# Side-chain recognition in a minibinder against a NifU N-terminal domain

The binder covers a surface where cysteine-bearing loops meet acidic strand residues and helices carrying both nonpolar and basic side chains. This surface belongs to the target, a NIF system FeS cluster assembly NifU N-terminal domain-containing protein.

Target sequence: MNDLDQLYQQVILDHSRERHGSGALEAPDSTSHQVNPTCGDEVTLGVRVRDGRIEAVGWEGDGCSISQASISIMHDLVDGADLTTVARLEGDFDALMHSRGRGVDDSVLDELEDAAAFEGVSKYPNRIKCALLGWIALKDALLKAGVPLDAAKAD

Starting minibinder, 93 residues: EERKRRYLIVEVVPVGEDEYDIGYDNNDGIFMFFNNLSKKEKEKLLKKLKKKVEETKKEMEKEAKEKGWEFSLYEEEDDYGYLLIALILREKR

Co-folded model of the target and the binder:
Amino acid sequence: MNDLDQLYQQVILDHSRERHGSGALEAPDSTSHQVNPTCGDEVTLGVRVRDGRIEAVGWEGDGCSISQASISIMHDLVDGADLTTVARLEGDFDALMHSRGRGVDDSVLDELEDAAAFEGVSKYPNRIKCALLGWIALKDALLKAGVPLDAAKAD
Amino acid sequence: EERKRRYLIVEVVPVGEDEYDIGYDNNDGIFMFFNNLSKKEKEKLLKKLKKKVEETKKEMEKEAKEKGWEFSLYEEEDDYGYLLIALILREKR
Repeated sequence: MNDLDQLYQQVILDHSRERHGSGALEAPDSTSHQVNPTCGDEVTLGVRVRDGRIEAVGWEGDGCSISQASISIMHDLVDGADLTTVARLEGDFDALMHSRGRGVDDSVLDELEDAAAFEGVSKYPNRIKCALLGWIALKDALLKAGVPLDAAKAD
Repeated sequence: EERKRRYLIVEVVPVGEDEYDIGYDNNDGIFMFFNNLSKKEKEKLLKKLKKKVEETKKEMEKEAKEKGWEFSLYEEEDDYGYLLIALILREKR
């Protein structure tokens, strides 16, 4: 086990405990409820969008360390971000989680910040679902709020 | 604070000819990836983890009955050395 692997594990553990953005969002524009029964994960996520930005994200739920850490890190990445940035980050994280531990370009890892800790998680087929749960909830909530991230990528 | 679910997940991934990774995760504050294990090291560690899996399974089945909660077990194994064991205990919806 190398030092980078241990650092990434600690990032995941810290975020799973700190749970950034946890708490019901007041007056959300939309909400999404997502589950991953294999890991026993559950999230209800609310979002507010204003002036082409995510004004706020709030979430409640419980689950494994990976799902909880991923949602916490996602909050930090997308809170206050413009929707073009959110779409890019969603695509970058999806690419990382399907890299099977082979990684992505260093520039993509830099943009992902703490989410880069999940590179090693992509080696575990079952844990990819855990890592993506919060992003699926965010994408669904944004769609319901009239902001389809996939359409932004296509154009 | 009251626990609403309990889980134990073991995943074994073959990553080379004599190279394995094992992930172990539970809600008792243990989260570990064990990388670059030889077959011998993997077998030794997995034997210990399987004993913990059996102990935890019995505990979760008993707790599910006592609390009226749902217990689920999922297993997957292939011919190339992949193994997944997931134990989930949670409050019924």

The binder approaches mainly through its strands. The first runs past target Gly40, Cys64 and Cys39 toward Tyr124, the second meets target Lys123 and Arg127, and the third reaches the target helix bearing Ile12 and Leu13. All structures here are computed, so every effect on binding is a prediction rather than a measurement. Each mutation is made in the binder's current lead, initially the starting design.

## Phe31 to Leu

Changing Phe31 to Leu on the third strand gives a variant that ranks better and becomes the current lead. Leucine touches the same target residues as the ring it replaces: Gln9, Ile12, Leu13 and Ile66. Elsewhere, binder Val13 gains contact with target Pro125, while binder Tyr7 and Ile9 each lose an interaction. Both side chains suit this largely nonpolar patch, and the contacts do not clearly explain the gain.

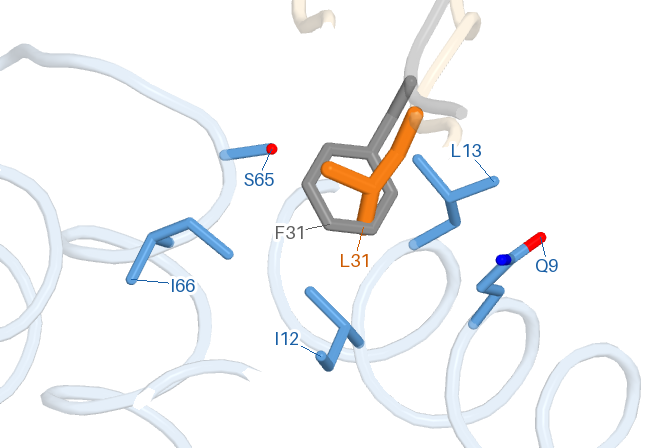
Phe31 to Leu, with the old side chain in gray, the new one in orange, and target Gln9, Ile12, Leu13 and Ile66 in blue. Only one of the repeated predictions is pictured each time, with dashes for its possible hydrogen bonds; some don't hold up in repeat predictions, and the text doesn't count them.

## Asn35 to Tyr

With the loop mutation Asn35 to Tyr, the modelled interaction gets weaker. In the current lead, asparagine forms a hydrogen bond to target Lys123, whereas tyrosine simply rests against Lys123 and Tyr124. The added surface apparently does not repay the lost polar bond, and Asn35 stays.

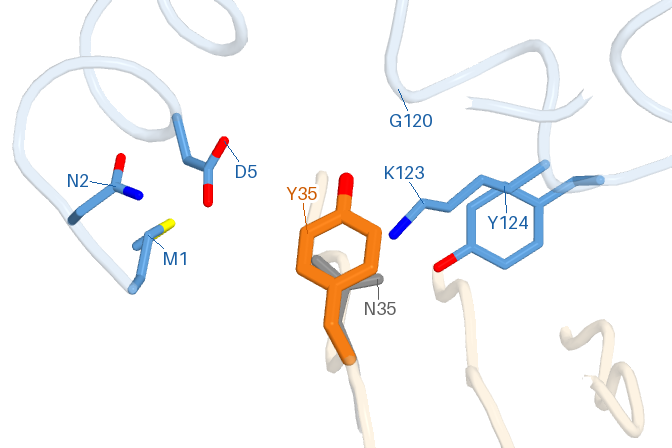
Asn35 to Tyr, shown with target Asp5, Lys123 and Tyr124.

## Ile9 to Asp

Computed binding goes down sharply when Ile9, on the first strand, becomes Asp. Nonpolar contact with target Cys39 gives way to a salt bridge with target Arg127. Binder Glu11 also pairs with that arginine, while binder Asp25 loses its bridge to it. A likely reading is that rearranged ion pairs cannot offset the lost packing and the cost of stripping water from a carboxylate. Ile9 is kept.

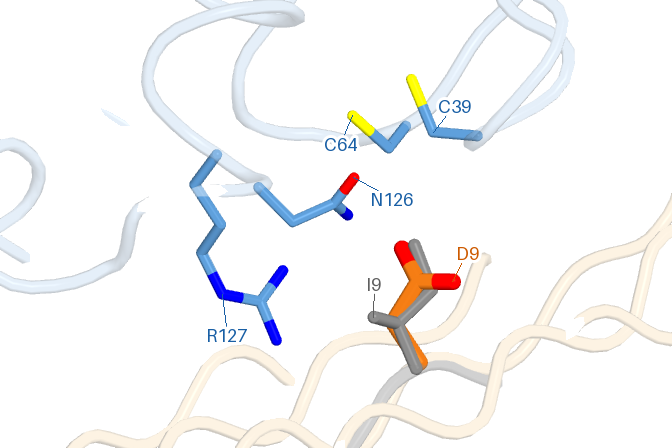
Ile9 to Asp beside target Cys39, Cys64, Asn126 and Arg127.

## Tyr74 to Asn

The Tyr74 to Asn variant ranks about the same as the current lead. On the fourth strand, tyrosine lies against target Thr38; asparagine keeps that contact and adds hydrogen bonds to the backbone of Pro37 and Thr38. These may do little more than replace bonds to water. The mutation is not carried forward.

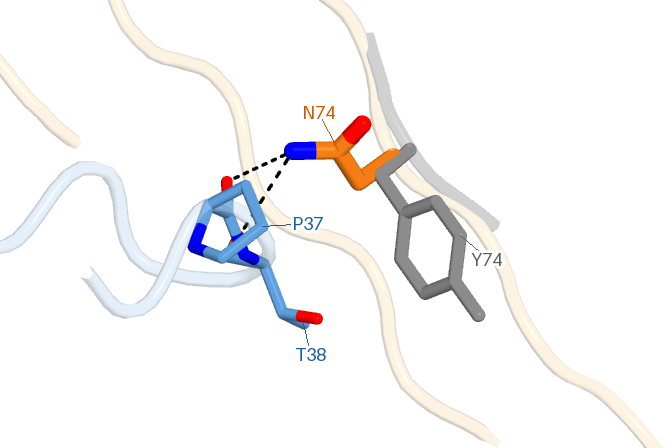
Tyr74 to Asn next to target Pro37 and Thr38.

## Leu84 to Phe

Mutating Leu84 to Phe on the fifth strand yields a better predicted binder, which takes over as the current lead. Leucine touches only target Asn126, while the larger ring also reaches Thr38. Binder Glu76 and Tyr82 gain hydrogen bonds to Asn126, and binder Ile9 regains contact with target Arg127, although two nonpolar contacts disappear elsewhere. Fuller packing around Asn126 plausibly accounts for the improvement.

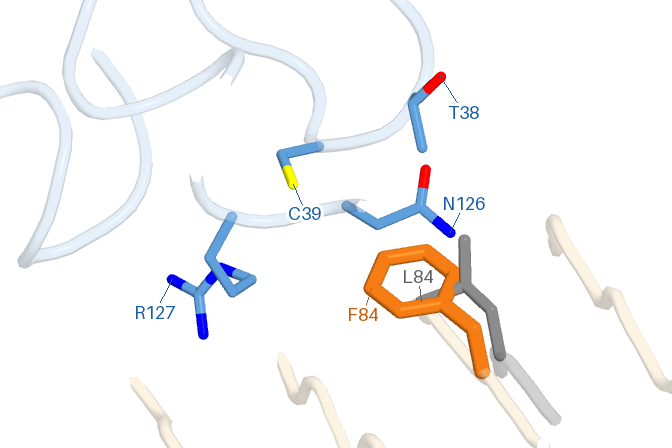
Leu84 to Phe among target Thr38, Cys39, Asn126 and Arg127.

## Ile22 to Glu

Ile22 to Glu, on the second strand, ranks worse and is set aside. Either residue bonds to target Tyr124 through its own backbone, and the variant even adds salt bridges near the binder's N terminus. The contacts therefore leave the decline unexplained. Isoleucine may support the binder's own fold, a role that a charged side chain would fill poorly.

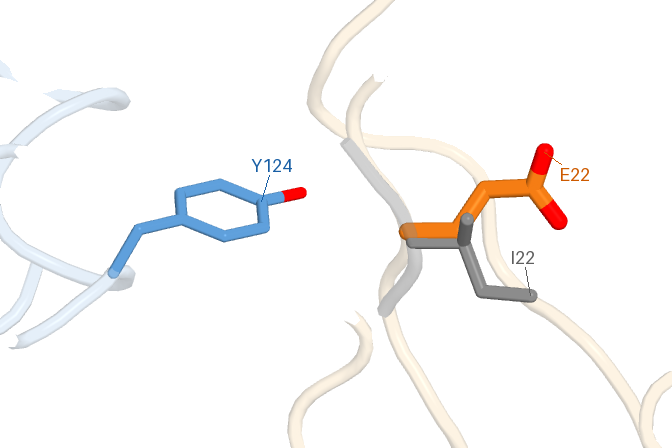
Ile22 to Glu, shown with target Tyr124.

## Phe84 to Ser

Replacing Phe84 with Ser makes a poorer predicted binder. Serine offers target Asn126 a hydrogen bond but gives up the ring's packing against Thr38 and Asn126. New bonds from binder Tyr7 and Asp25 to target Ser65 do not make up the difference. Together with the leucine comparison, this suggests that nonpolar bulk matters here, and Phe84 remains.

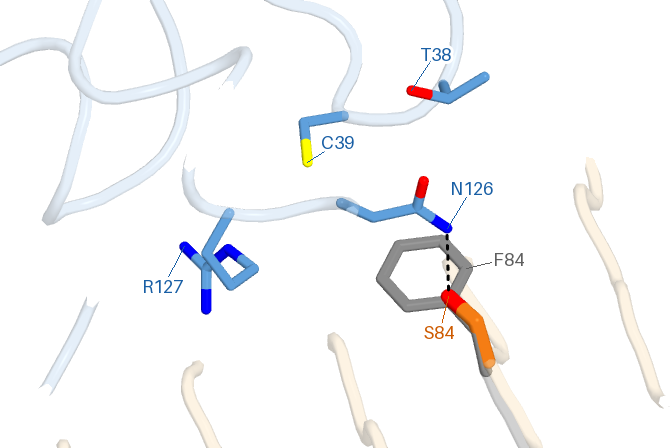
Phe84 to Ser near target Thr38, Cys39, Asn126 and Arg127.

## Phe33 to Trp

Computed binding goes down with Phe33 to Trp on the third strand. Phenylalanine sits against target Gln9 and Tyr124; tryptophan keeps Tyr124, leaves Gln9 and reaches Ile66 and Val121. Binder Leu31 picks up contacts with Gln9 instead. The larger ring may fit less comfortably despite touching more of the target, so the current lead is unchanged.

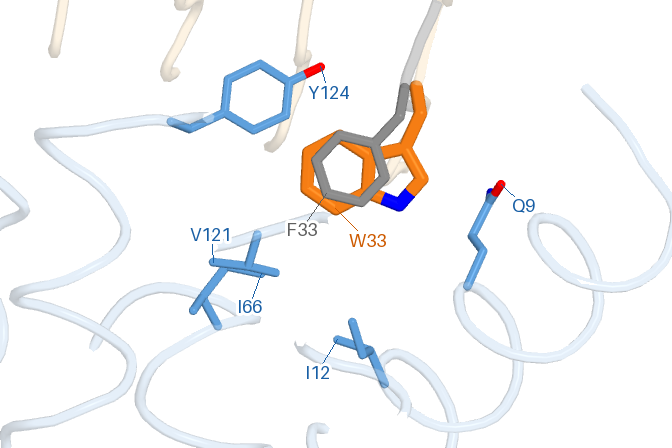
Phe33 to Trp with target Gln9, Ile66, Val121 and Tyr124.

## Tyr7 to Phe

Tyr7 to Phe leaves the modelled interaction essentially level. This first-strand ring stays against target Cys64 and now touches Ser65, but without a hydroxyl it loses the hydrogen bond to the Ser65 backbone. Binder Asp25 gains a bond to that backbone, which may compensate. The current lead keeps tyrosine.

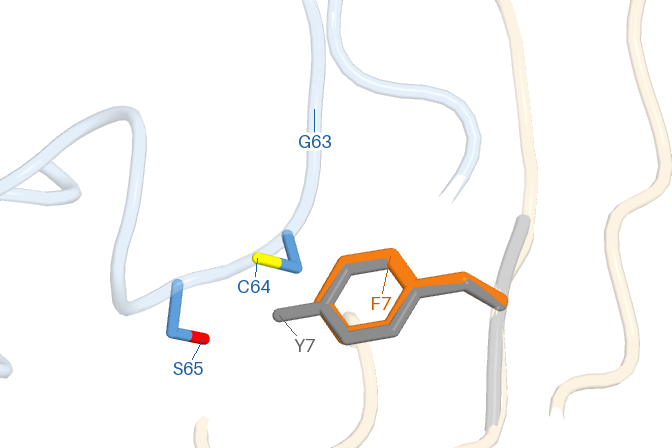
Tyr7 to Phe alongside target Gly63, Cys64 and Ser65.

## Ile22 to Asn

The variant carrying Ile22 to Asn ranks far worse and is dropped. Isoleucine makes a backbone hydrogen bond to target Tyr124, but the variant cannot be placed reliably on the target, so its contacts are unknown. Asparagine is polar and less suited to strands than isoleucine, and it may unsettle the sheet that presents the binding residues.

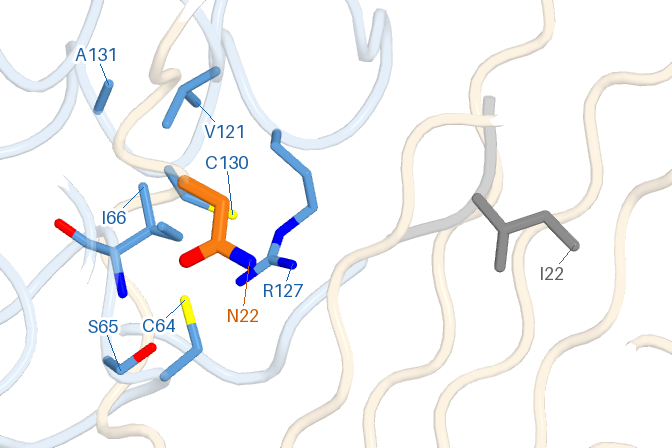
Ile22 to Asn, with the variant laid onto the current lead's pose and target Ser65, Ile66, Val121 and Arg127 drawn.

## Phe33 to Tyr

When Phe33 becomes Tyr, the modelled interaction gets weaker. The ring still meets target Tyr124 and adds a hydrogen bond to Arg127, but loses Gln9. Although other contacts form, binder Arg5 and Glu11 lose their bonds to the target backbone at Gly40 and Asn126, respectively. Accommodating the hydroxyl may shift the interface. Phe33 stays, ahead of both larger aromatics.

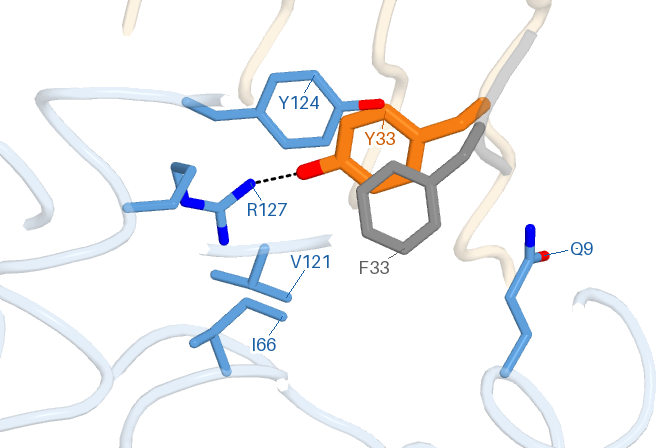
Phe33 to Tyr amid target Gln9, Val121, Tyr124 and Arg127.

## Arg5 to Met

Computed binding goes up with Arg5 to Met on the first strand, and this variant becomes the current lead. Methionine preserves contact with target Gly40, Asp62 and Gly63, while giving up arginine's salt bridge to Asp62 and hydrogen bond to the Gly40 backbone. Binder Arg90 now bonds to that backbone, binder Tyr74 reaches target Pro37, and binder Phe84 trades target Thr38 for Cys39. Glycines leave the main chain accessible, and a flexible nonpolar side chain may cover it at a lower desolvation cost than arginine.

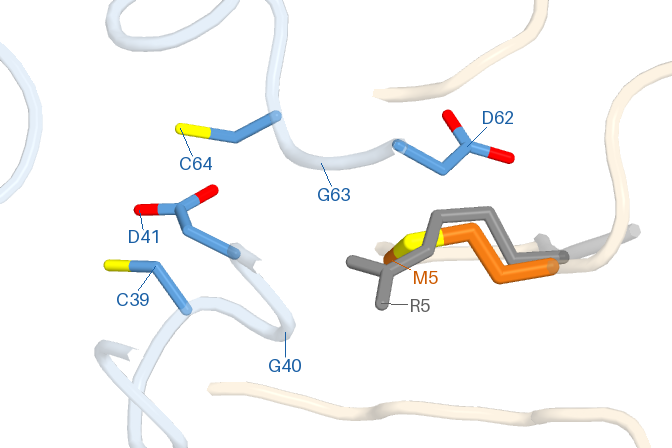
Arg5 to Met beside target Gly40, Asp41, Asp62 and Gly63.

## Ile9 to Trp

Ile9 to Trp produces a poorer predicted binder and is not retained. Isoleucine touches target Cys39 and Arg127, whereas tryptophan touches only Arg127. As in the aspartate variant, binder Glu11 gains a salt bridge to that arginine and binder Asp25 loses one. Two very different replacements thus share the same losses, suggesting that isoleucine fits against Cys39 while leaving the neighbouring ion pair intact.

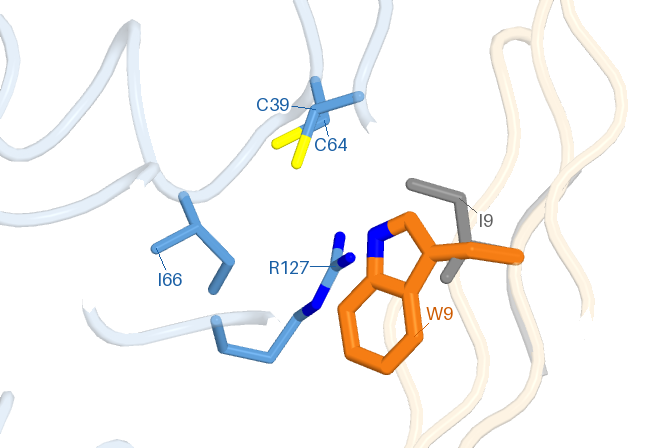
Ile9 to Trp with target Cys39, Cys64, Ile66 and Arg127.

## Leu31 to Phe

Returning Leu31 to Phe makes no appreciable difference to computed binding. Leucine now touches only target Ile12 and Leu13, and phenylalanine adds Gln9 and Ile66. Among other shifts, binder Phe84 loses target Cys39. Leucine's earlier advantage does not reappear, so it may depend on the rest of the interface. Leu31 is kept.

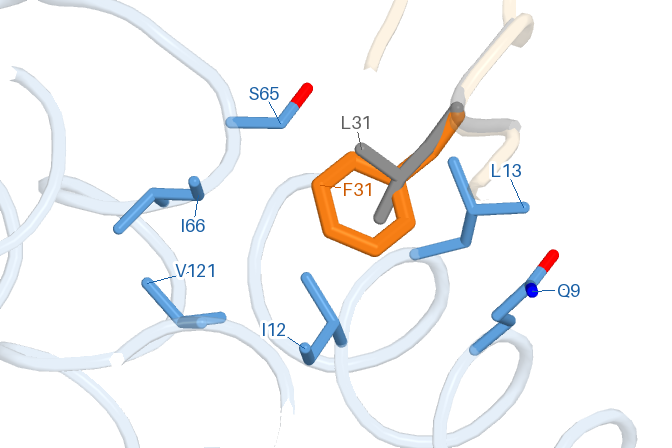
Leu31 to Phe near target Gln9, Ile12, Leu13 and Ile66.

## Ile22 to Lys

Ile22 to Lys gives a far poorer predicted binder, and the current lead stands. No dependable model of the complex emerges, so the fate of the backbone bond to target Tyr124 is unknown. Acidic, neutral polar and basic replacements all rank below isoleucine, which points to a structural need for a hydrophobic side chain without proving it.

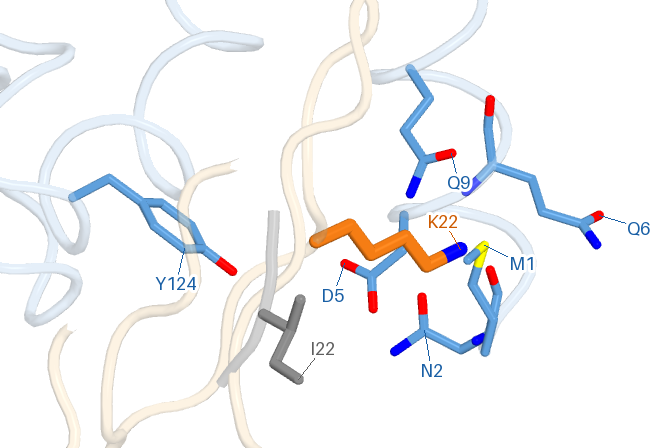
Ile22 to Lys, with the variant superimposed on the current lead's pose and target Asp5, Gln6, Gln9 and Tyr124 drawn.

## The resulting design

The best design combines Phe31 to Leu, Leu84 to Phe and Arg5 to Met. It ranks far better than the start, and its interface is predicted with confidence.

Final sequence: EERKMRYLIVEVVPVGEDEYDIGYDNNDGILMFFNNLSKKEKEKLLKKLKKKVEETKKEMEKEAKEKGWEFSLYEEEDDYGYLFIALILREKR

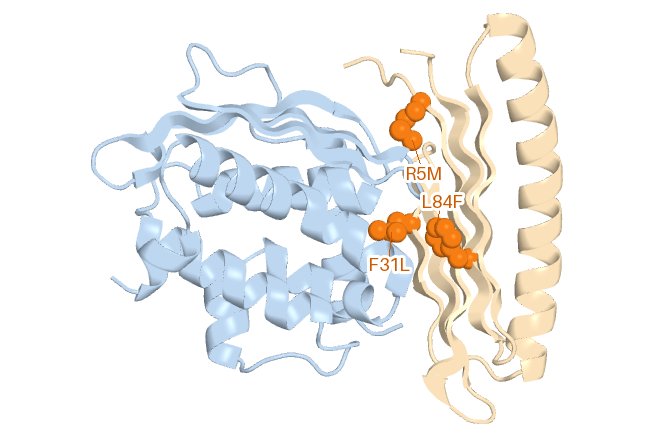
The whole final complex, with the target in pale blue, the binder in pale orange, and the changed side chains Met5, Leu31 and Phe84 as orange spheres.

## What this target wants from a binder

The predictions favor nonpolar side chains of well-matched size along the binder's strands. Met5 covers target Gly40, Asp62 and Gly63; Ile9 meets target Cys39 and Arg127; and Phe84 lies against target Cys39 and Asn126. Phenylalanine is the preferred ring at binder position 33, beside target Gln9 and Tyr124. Position 31 accepts leucine or phenylalanine against target Ile12 and Leu13 in the final setting.

Polar contacts surround this packing. Binder Asp25 engages target Ser65 and Arg127, binder Asp21 and Asn35 hold target Lys123, and binder Glu11, Glu76 and Tyr82 bond to target Asn126, although only Asn35 among these is tested directly. Binder position 7 tolerates phenylalanine, and position 74 tolerates asparagine.

The predictions disfavor aspartate or tryptophan at binder position 9, larger rings at 33, tyrosine at 35 and serine at 84. They also argue firmly against polar or charged replacements for binder Ile22, whose side chain appears to matter even though its contact with the target runs through the backbone.